# Tuning a nanobody against PTS sugar transporter subunit IIA

The target is a bacterial PTS sugar transporter subunit IIA: CEQGNEEVAFDEDDGIEEILSPIEGLQIELSEVEDEVFASGTIGNGMAIIPSKGEVVSPVNGTITTIFPTKHAIGITSDKGVEILIHVGLNTTMLDGKYYTTHMNAGDKVKKGDRIVSFDKDKIEGEGYSIVTPIILTNTNDL

The starting nanobody, numbered sequentially like the target, is: QVQLQESGGGLVQPGGSLRLSCAASGTISSFNNEGWYRQAPGKERELVASIFLGVLKEYAESVEGRFTISRDNVKNTLYLQMNSLKPEDTAMYYCRDLGTDSWGQGTQVTVSS

This is the structural model for those sequences.
Amino acid sequence: CEQGNEEVAFDEDDGIEEILSPIEGLQIELSEVEDEVFASGTIGNGMAIIPSKGEVVSPVNGTITTIFPTKHAIGITSDKGVEILIHVGLNTTMLDGKYYTTHMNAGDKVKKGDRIVSFDKDKIEGEGYSIVTPIILTNTNDL
Amino acid sequence: QVQLQESGGGLVQPGGSLRLSCAASGTISSFNNEGWYRQAPGKERELVASIFLGVLKEYAESVEGRFTISRDNVKNTLYLQMNSLKPEDTAMYYCRDLGTDSWGQGTQVTVSS
Repeated sequence: CEQGNEEVAFDEDDGIEEILSPIEGLQIELSEVEDEVFASGTIGNGMAIIPSKGEVVSPVNGTITTIFPTKHAIGITSDKGVEILIHVGLNTTMLDGKYYTTHMNAGDKVKKGDRIVSFDKDKIEGEGYSIVTPIILTNTNDL
Repeated sequence: QVQLQESGGGLVQPGGSLRLSCAASGTISSFNNEGWYRQAPGKERELVASIFLGVLKEYAESVEGRFTISRDNVKNTLYLQMNSLKPEDTAMYYCRDLGTDSWGQGTQVTVSS
């Protein structure tokens, strides 16, 4: 069953910022992620997606803070200053950019829904990696 | 524009241990992701360990269970503890700040039978 991108609400220090889900798929709680560091909330609050499609779009209007050279992780700062991390897959740093394609660059301004990174979910899974994708608010307590 | 400097390499016997350090200075990304790469003679550089935000650790299969990556956030220093070293681990080891795509100059590890 395919699910589209839906807006989700996160609390922040000066109000609620609505965030589009950056990946089509099944939303799960972070506590369900098969990685203790993500599941414990050590990195921050958020959710995870089990992707149905290999496309990452911007969840907010803002600026791309970073796209890692390994291409699997994207940091975005919203116009309100909320920092959002999208980490495509578990242990996928070790792919060192294989099966990921960037469409934008760090420093680029984005609107909700702008395509940022594509990934080949079947090939990533075929090499034994999980494509479960944590989406973390990394600095809401600092704002 | 992070500046990275590795240290702690050297000559070690098979089965021995070494601890590499990578001191960082300059601008640090808020999405901190760091790794250790190695390059043996005649081979391509390969990622052997990474750490994300100081806590999420990932390892290449060839080193899992033997190497441990860690970070001291106060000292802004990345470490690689290498145990049960094998001749195949002989390489130049580099740290990389994956957030800024910055590299250190490297430190040589030689495991001599």

Every structure and effect described here comes from computer prediction, not from measurement.

## 1. Ser30→Arg

Is Ser30→Arg predicted to be an improvement or a regression in binding over the starting design? An improvement.

The binder's Ser30, in the CDR1 loop, makes a hydrogen bond to Glu83 on a strand of the target. Arginine turns this into a salt bridge and also reaches the target's Asp142. A long, positively charged side chain plausibly suits this acidic patch better than a short, neutral one. Arg30 is carried into the baseline, the best design so far, against which the next round is judged.

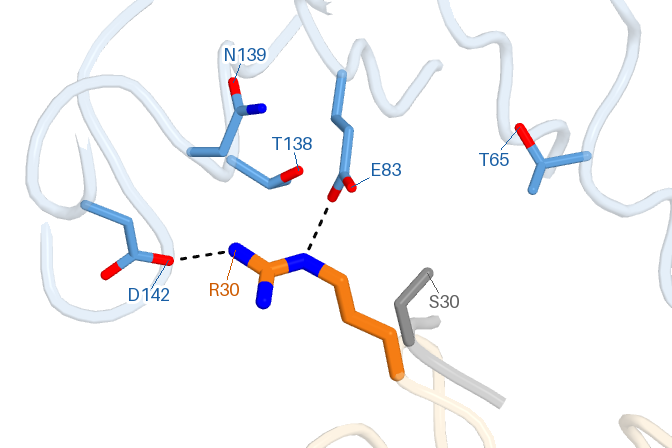
Ser30→Arg is shown near the target's Glu83 and Asp142, with the old side chain in gray, the new one in orange and target residues in blue. Here and below, any dashes link polar atoms that lie close in one sampled model; the discussion ignores those that don't recur across predictions.

## 2. Phe52→Ile

With Phe52→Ile, would the binder be expected to hold the target more firmly? No, far less firmly.

In CDR2, Phe52 rests against the target's Phe68 and Leu85. With isoleucine, the model cannot place the binder with confidence, so there are no new contacts to compare. Isoleucine is also hydrophobic, which suggests that this patch needs the size or flat face of the ring as well. Phe52 stays.

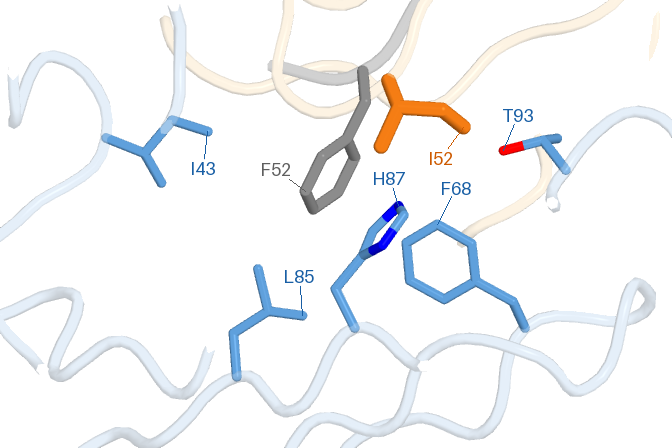
Phe52→Ile is shown with the target's Ile43, Phe68 and Leu85.

## 3. Tyr59→His

Is Tyr59→His bad news for predicted binding? Yes, it suffers.

Tyr59, also in CDR2, only grazes the target's Asn91 and Met94, and histidine keeps just the light touch on Met94. Elsewhere, the binder's framework residue Tyr37 stops packing against the target's Asp96. The tyrosine at 59 may help position its surroundings, though such faint contacts leave the cause uncertain. The baseline keeps it.

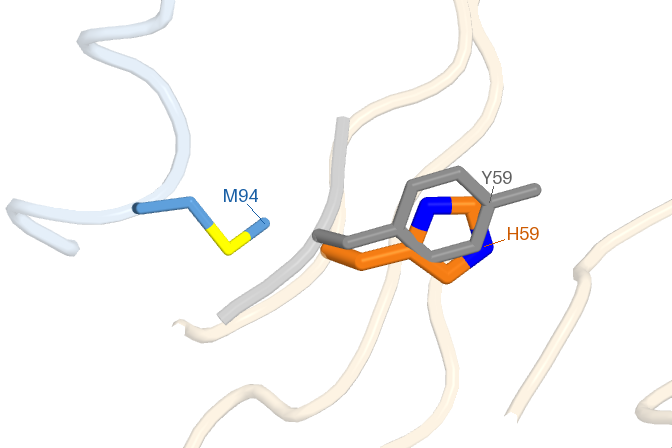
Tyr59→His is shown beside the target's Met94.

## 4. Ser50→Gly

What does Ser50→Gly mean for computed binding? It is greatly reduced.

The binder's Ser50, in CDR2, brushes Thr93 and Met94 in a helical stretch of the target. The glycine variant yields no trustworthy model of the complex. Losing such slight contact hardly explains so large a drop. Glycine removes the hydroxyl and loosens the backbone, so the serine may be supporting the binder's local shape. The replacement is dropped.

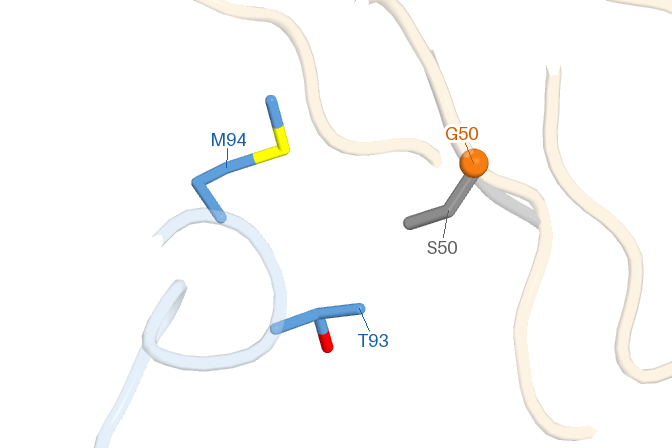
Ser50→Gly is shown with the target's Thr93 and Met94.

## 5. Arg96→Gln

Does Arg96→Gln make the binder stick better in the prediction? No, it makes binding much worse.

The binder's Arg96, in CDR3, lies against the target's Pro69 and forms a salt bridge with the target's Asp96, which happens to share its number. With glutamine, the binder's position on the target becomes uncertain. Glutamine is shorter and uncharged, so the loss could reflect reach, charge or both. Arg96 is retained.

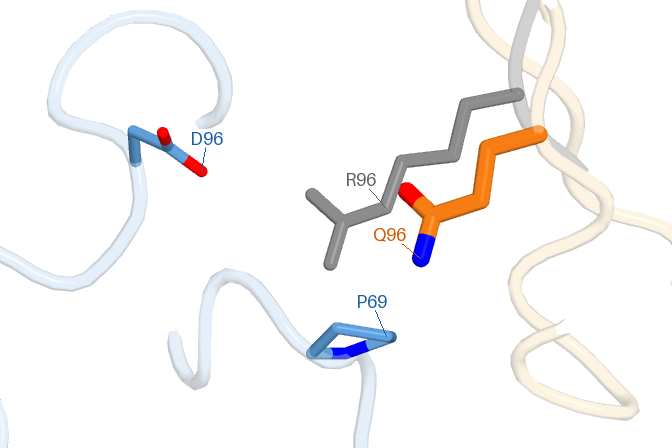
The binder's Arg96→Gln is shown with the target's Pro69 and Asp96.

## 6. Leu56→Met

Is the Leu56→Met variant modelled as binding more tightly or more loosely than the baseline? Far more loosely.

Leu56, in CDR2, nestles against the target's helical residues Val37 and Phe38. Methionine gives no dependable binding arrangement. It resembles leucine in size and greasiness but is unbranched and more flexible, a hint that shape matters here. The baseline is unchanged.

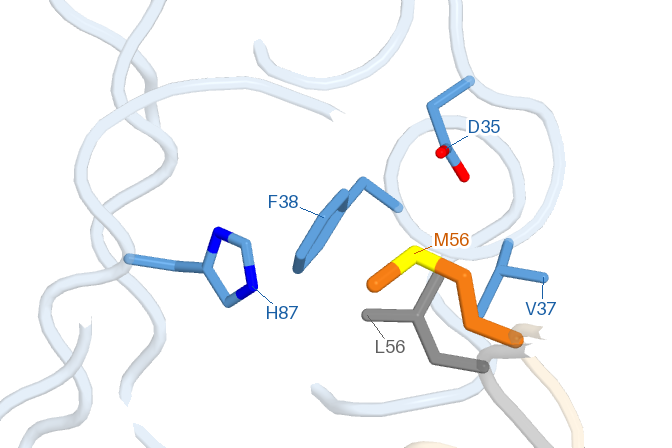
Leu56→Met is shown with the target's Asp35, Val37, Phe38 and His87.

## 7. Thr100→Glu

For predicted binding, is Thr100→Glu a step forward or back? A step forward.

Neither threonine nor glutamate at this CDR3 position makes lasting contact with the target, so the contacts do not explain the gain. An indirect effect on the loop's conformation is possible. Glu100 joins Arg30 in the baseline.

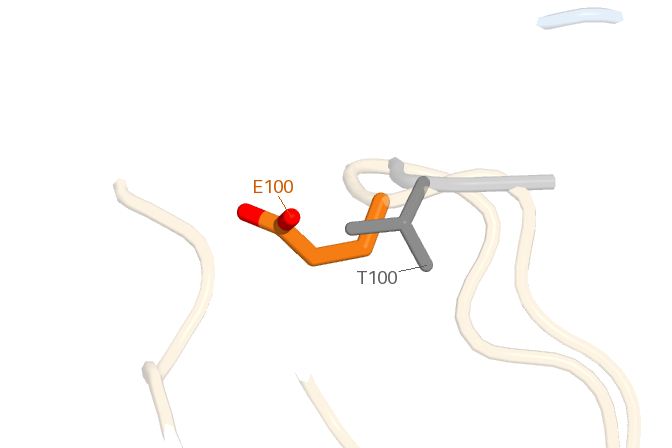
Thr100→Glu is shown with no target residue close enough to be drawn.

## 8. Phe52→Ser

Would Phe52→Ser give the binder a firmer predicted grip? No, a much weaker one.

Serine puts a small polar group in place of the ring that covers the target's Phe68 and Leu85, and the model no longer settles on how the proteins meet. As with isoleucine, the likely problem is that the new side chain cannot cover this hydrophobic surface as phenylalanine does. The ring stays.

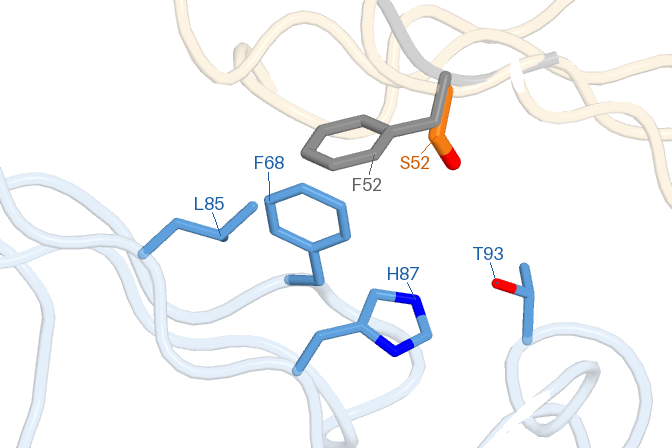
Phe52→Ser is shown with the target's Phe68, Leu85 and His87.

## 9. Leu56→His

Does Leu56→His spell trouble for modelled binding? No, it is roughly neutral.

Histidine preserves leucine's packing against the target's Val37 and Phe38, and it also touches and hydrogen-bonds to the target's Asp35. The binder's Phe52 gains contact with the target's Ile43 as well. These extra contacts bring no clear benefit.

Why might histidine be tolerated when methionine is not? Like leucine, it branches at the second carbon of its side chain, and that shape may count for more than hydrophobicity. The baseline keeps Leu56.

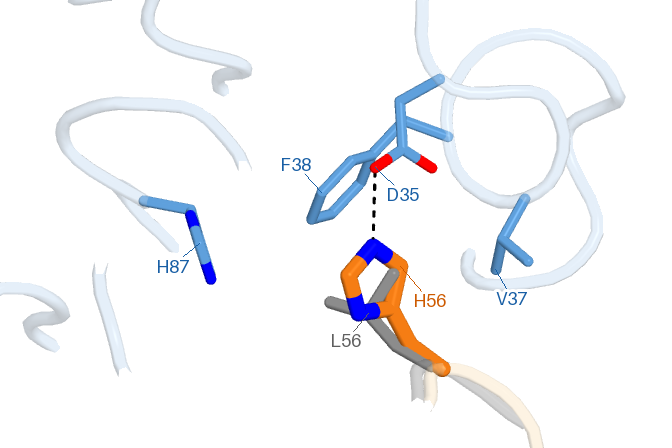
Leu56→His is shown with the target's Asp35, Val37 and Phe38.

## 10. Ser50→Val

How does computed binding respond to Ser50→Val? It falls sharply.

Valine presses against the target's Thr93 and Met94, which serine only skims, yet the closer contact does not pay. Its branched bulk may crowd the site, or the serine hydroxyl may be missed. Since glycine also fares poorly, crowding cannot be the whole story at this position. Ser50 remains.

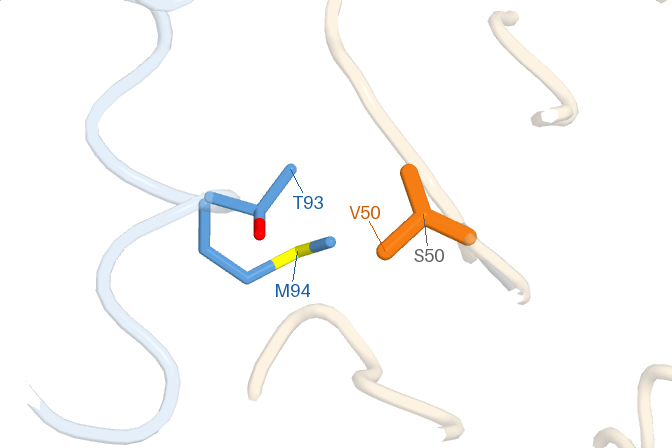
Ser50→Val is shown beside the target's Thr93 and Met94.

## 11. Phe52→Ala

Does Phe52→Ala help the binder stick, according to the prediction? No, binding becomes far worse.

Alanine leaves only a methyl group where the ring met the target's Phe68 and Leu85, and no reliable complex emerges. Large aliphatic, small polar and small nonpolar side chains have now all given the same result. The simplest inference is that this spot depends on a broad aromatic surface, and the baseline holds on to Phe52.

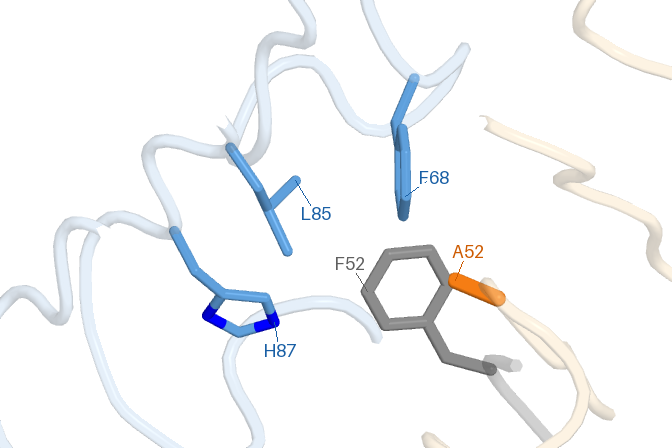
Phe52→Ala is shown with the target's Phe68, Leu85 and His87.

## 12. Glu58→Phe

Is binding expected to be tighter or looser with Glu58→Phe? Much looser.

In the baseline, CDR2's Glu58 lies along the target's Asn91, Thr93 and Met94, and it hydrogen-bonds to both the backbone and the side chain of Thr93. With phenylalanine, the model is unsure where the binder sits. The ring cannot make those hydrogen bonds, and its bulk may fit badly in this largely polar spot. Glu58 is kept.

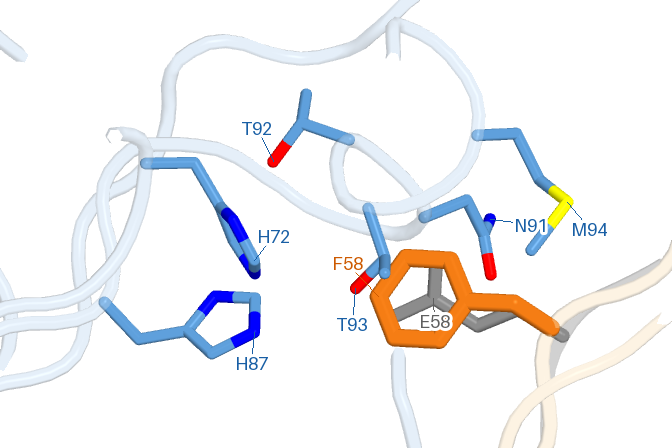
Glu58→Phe, laid onto the earlier design's pose, is shown with the target's Asn91, Thr93 and Met94.

## 13. Leu56→Ile

In predicted binding, is Leu56→Ile an improvement or a regression? A large regression.

Leucine's fit against the target's Val37 and Phe38 gives way to a complex that cannot be modelled with any certainty. Isoleucine has the same atoms as leucine but branches one carbon nearer the backbone. This supports the idea that geometry governs the position: leucine and histidine share a branch point that isoleucine and methionine lack. Leu56 stays in place.

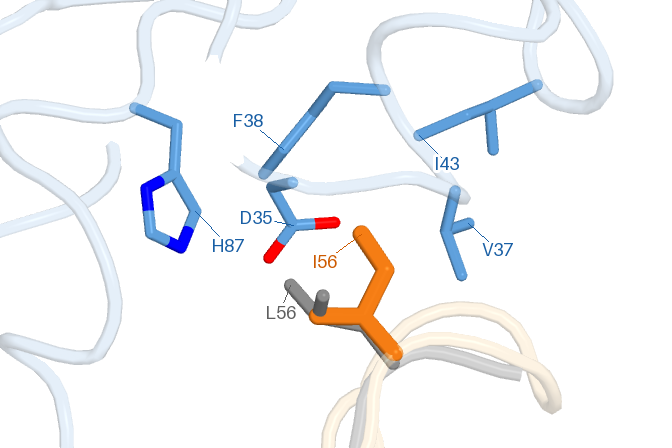
Leu56→Ile is shown with the target's Val37, Phe38 and Ile43.

## 14. Ser50→Asp

Would the modelled binder hold on more firmly with Ser50→Asp? No, far less firmly.

Aspartate packs against the target's Thr93 but loses serine's faint contact with Met94. It also brings a negative charge that neither of those residues can balance. Taken with glycine and valine, the result suggests a snug site that suits serine's small, neutral hydroxyl side chain. The baseline retains Ser50.

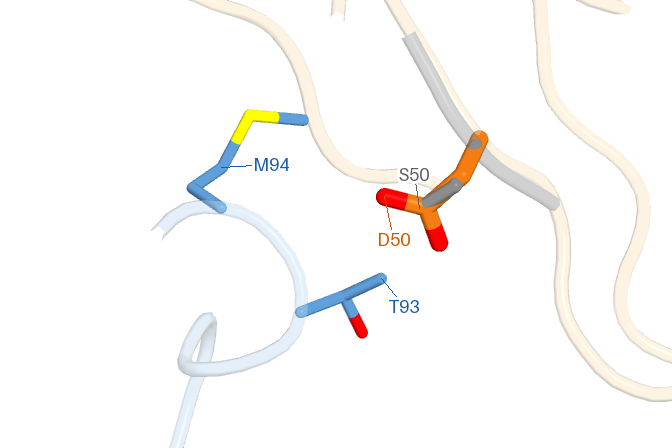
Ser50→Asp is shown with the target's Thr93 and Met94.

## 15. Asn33→Glu

Is Asn33→Glu good or bad news for predicted binding? Bad news, as binding drops.

The binder's Asn33, in CDR1, leans on the target's Phe68, and glutamate does the same. Elsewhere, the binder's Phe52 picks up the target's Ile43, and its Leu98 picks up the target's Thr70, so lost contacts do not account for the decline. A charged group may simply be costly to bury beside a hydrophobic ring. The replacement is not carried forward.

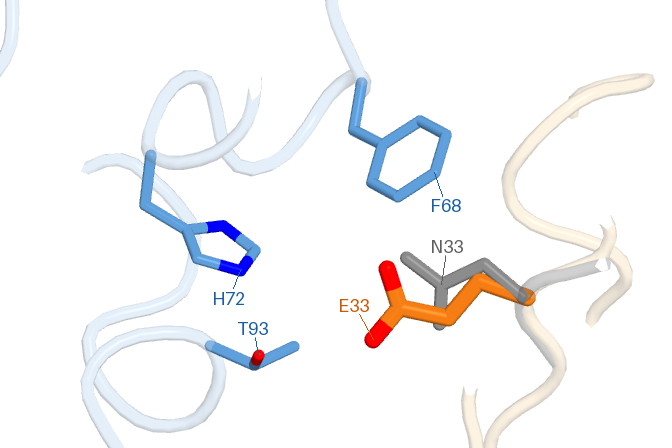
Asn33→Glu is shown with the target's Phe68, His72 and Thr93.

## 16. Asn33→Leu

What is the computed consequence of Asn33→Leu for binding? It is greatly enhanced.

Leucine keeps the contact with the target's Phe68 and extends to Thr93, while the binder's Phe31 gives up its own contact with Phe68. Leucine is similar to asparagine in shape but nonpolar, so it probably makes a better neighbor for the aromatic ring. That reading also fits the decline with glutamate. Leu33 enters the baseline.

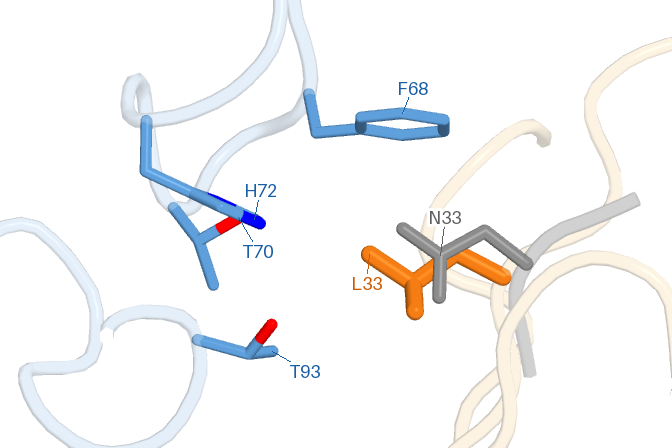
Asn33→Leu is shown with the target's Phe68, Thr70, His72 and Thr93.

## What this target wants from a binder

The best design overall carries Ser30→Arg + Asn33→Leu + Thr100→Glu. Its predicted binding is far better than that of the starting nanobody, and its interface is modelled with confidence.

Its sequence is: QVQLQESGGGLVQPGGSLRLSCAASGTISRFNLEGWYRQAPGKERELVASIFLGVLKEYAESVEGRFTISRDNVKNTLYLQMNSLKPEDTAMYYCRDLGEDSWGQGTQVTVSS

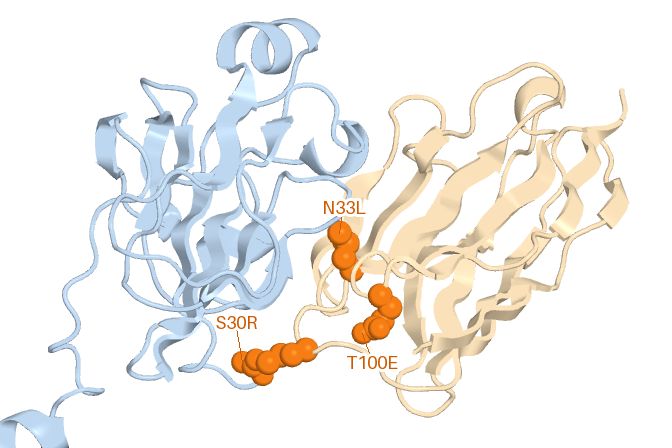
The whole final complex is shown with the target in pale blue, the binder in pale orange and the side chains that differ from the start as orange spheres.

The predictions favor nonpolar cover for the target's hydrophobic surface. That means leucine at binder position 33 against Phe68 and Thr93, and an aromatic ring at 52 against Phe68 and Leu85. At 56 they favor leucine's shape against Val37 and Phe38, with histidine about as good.

Around these contacts, they favor well-matched polar side chains. Arginine at binder position 30 pairs with the target's Glu83, and glutamate at 58 hydrogen-bonds to its Thr93. Arginine is also preferred at 96, where it packs on the target's Pro69, although its earlier salt bridge is absent from the final model. Ser50, Tyr59 and Glu100 are favored despite little or no contact.

The binder's Phe31, Tyr37, Leu47, Leu53, Val55 and Leu98 complete the interface, but no round tests replacements for them.

The predictions disfavor a negative charge at binder position 33, loss of the ring at 52, methionine or isoleucine at 56, phenylalanine at 58, histidine at 59 and glutamine at 96. Position 50 tolerates none of glycine, valine or aspartate. On this surface, they favor side chains matched in shape and polarity over those that merely add contacts.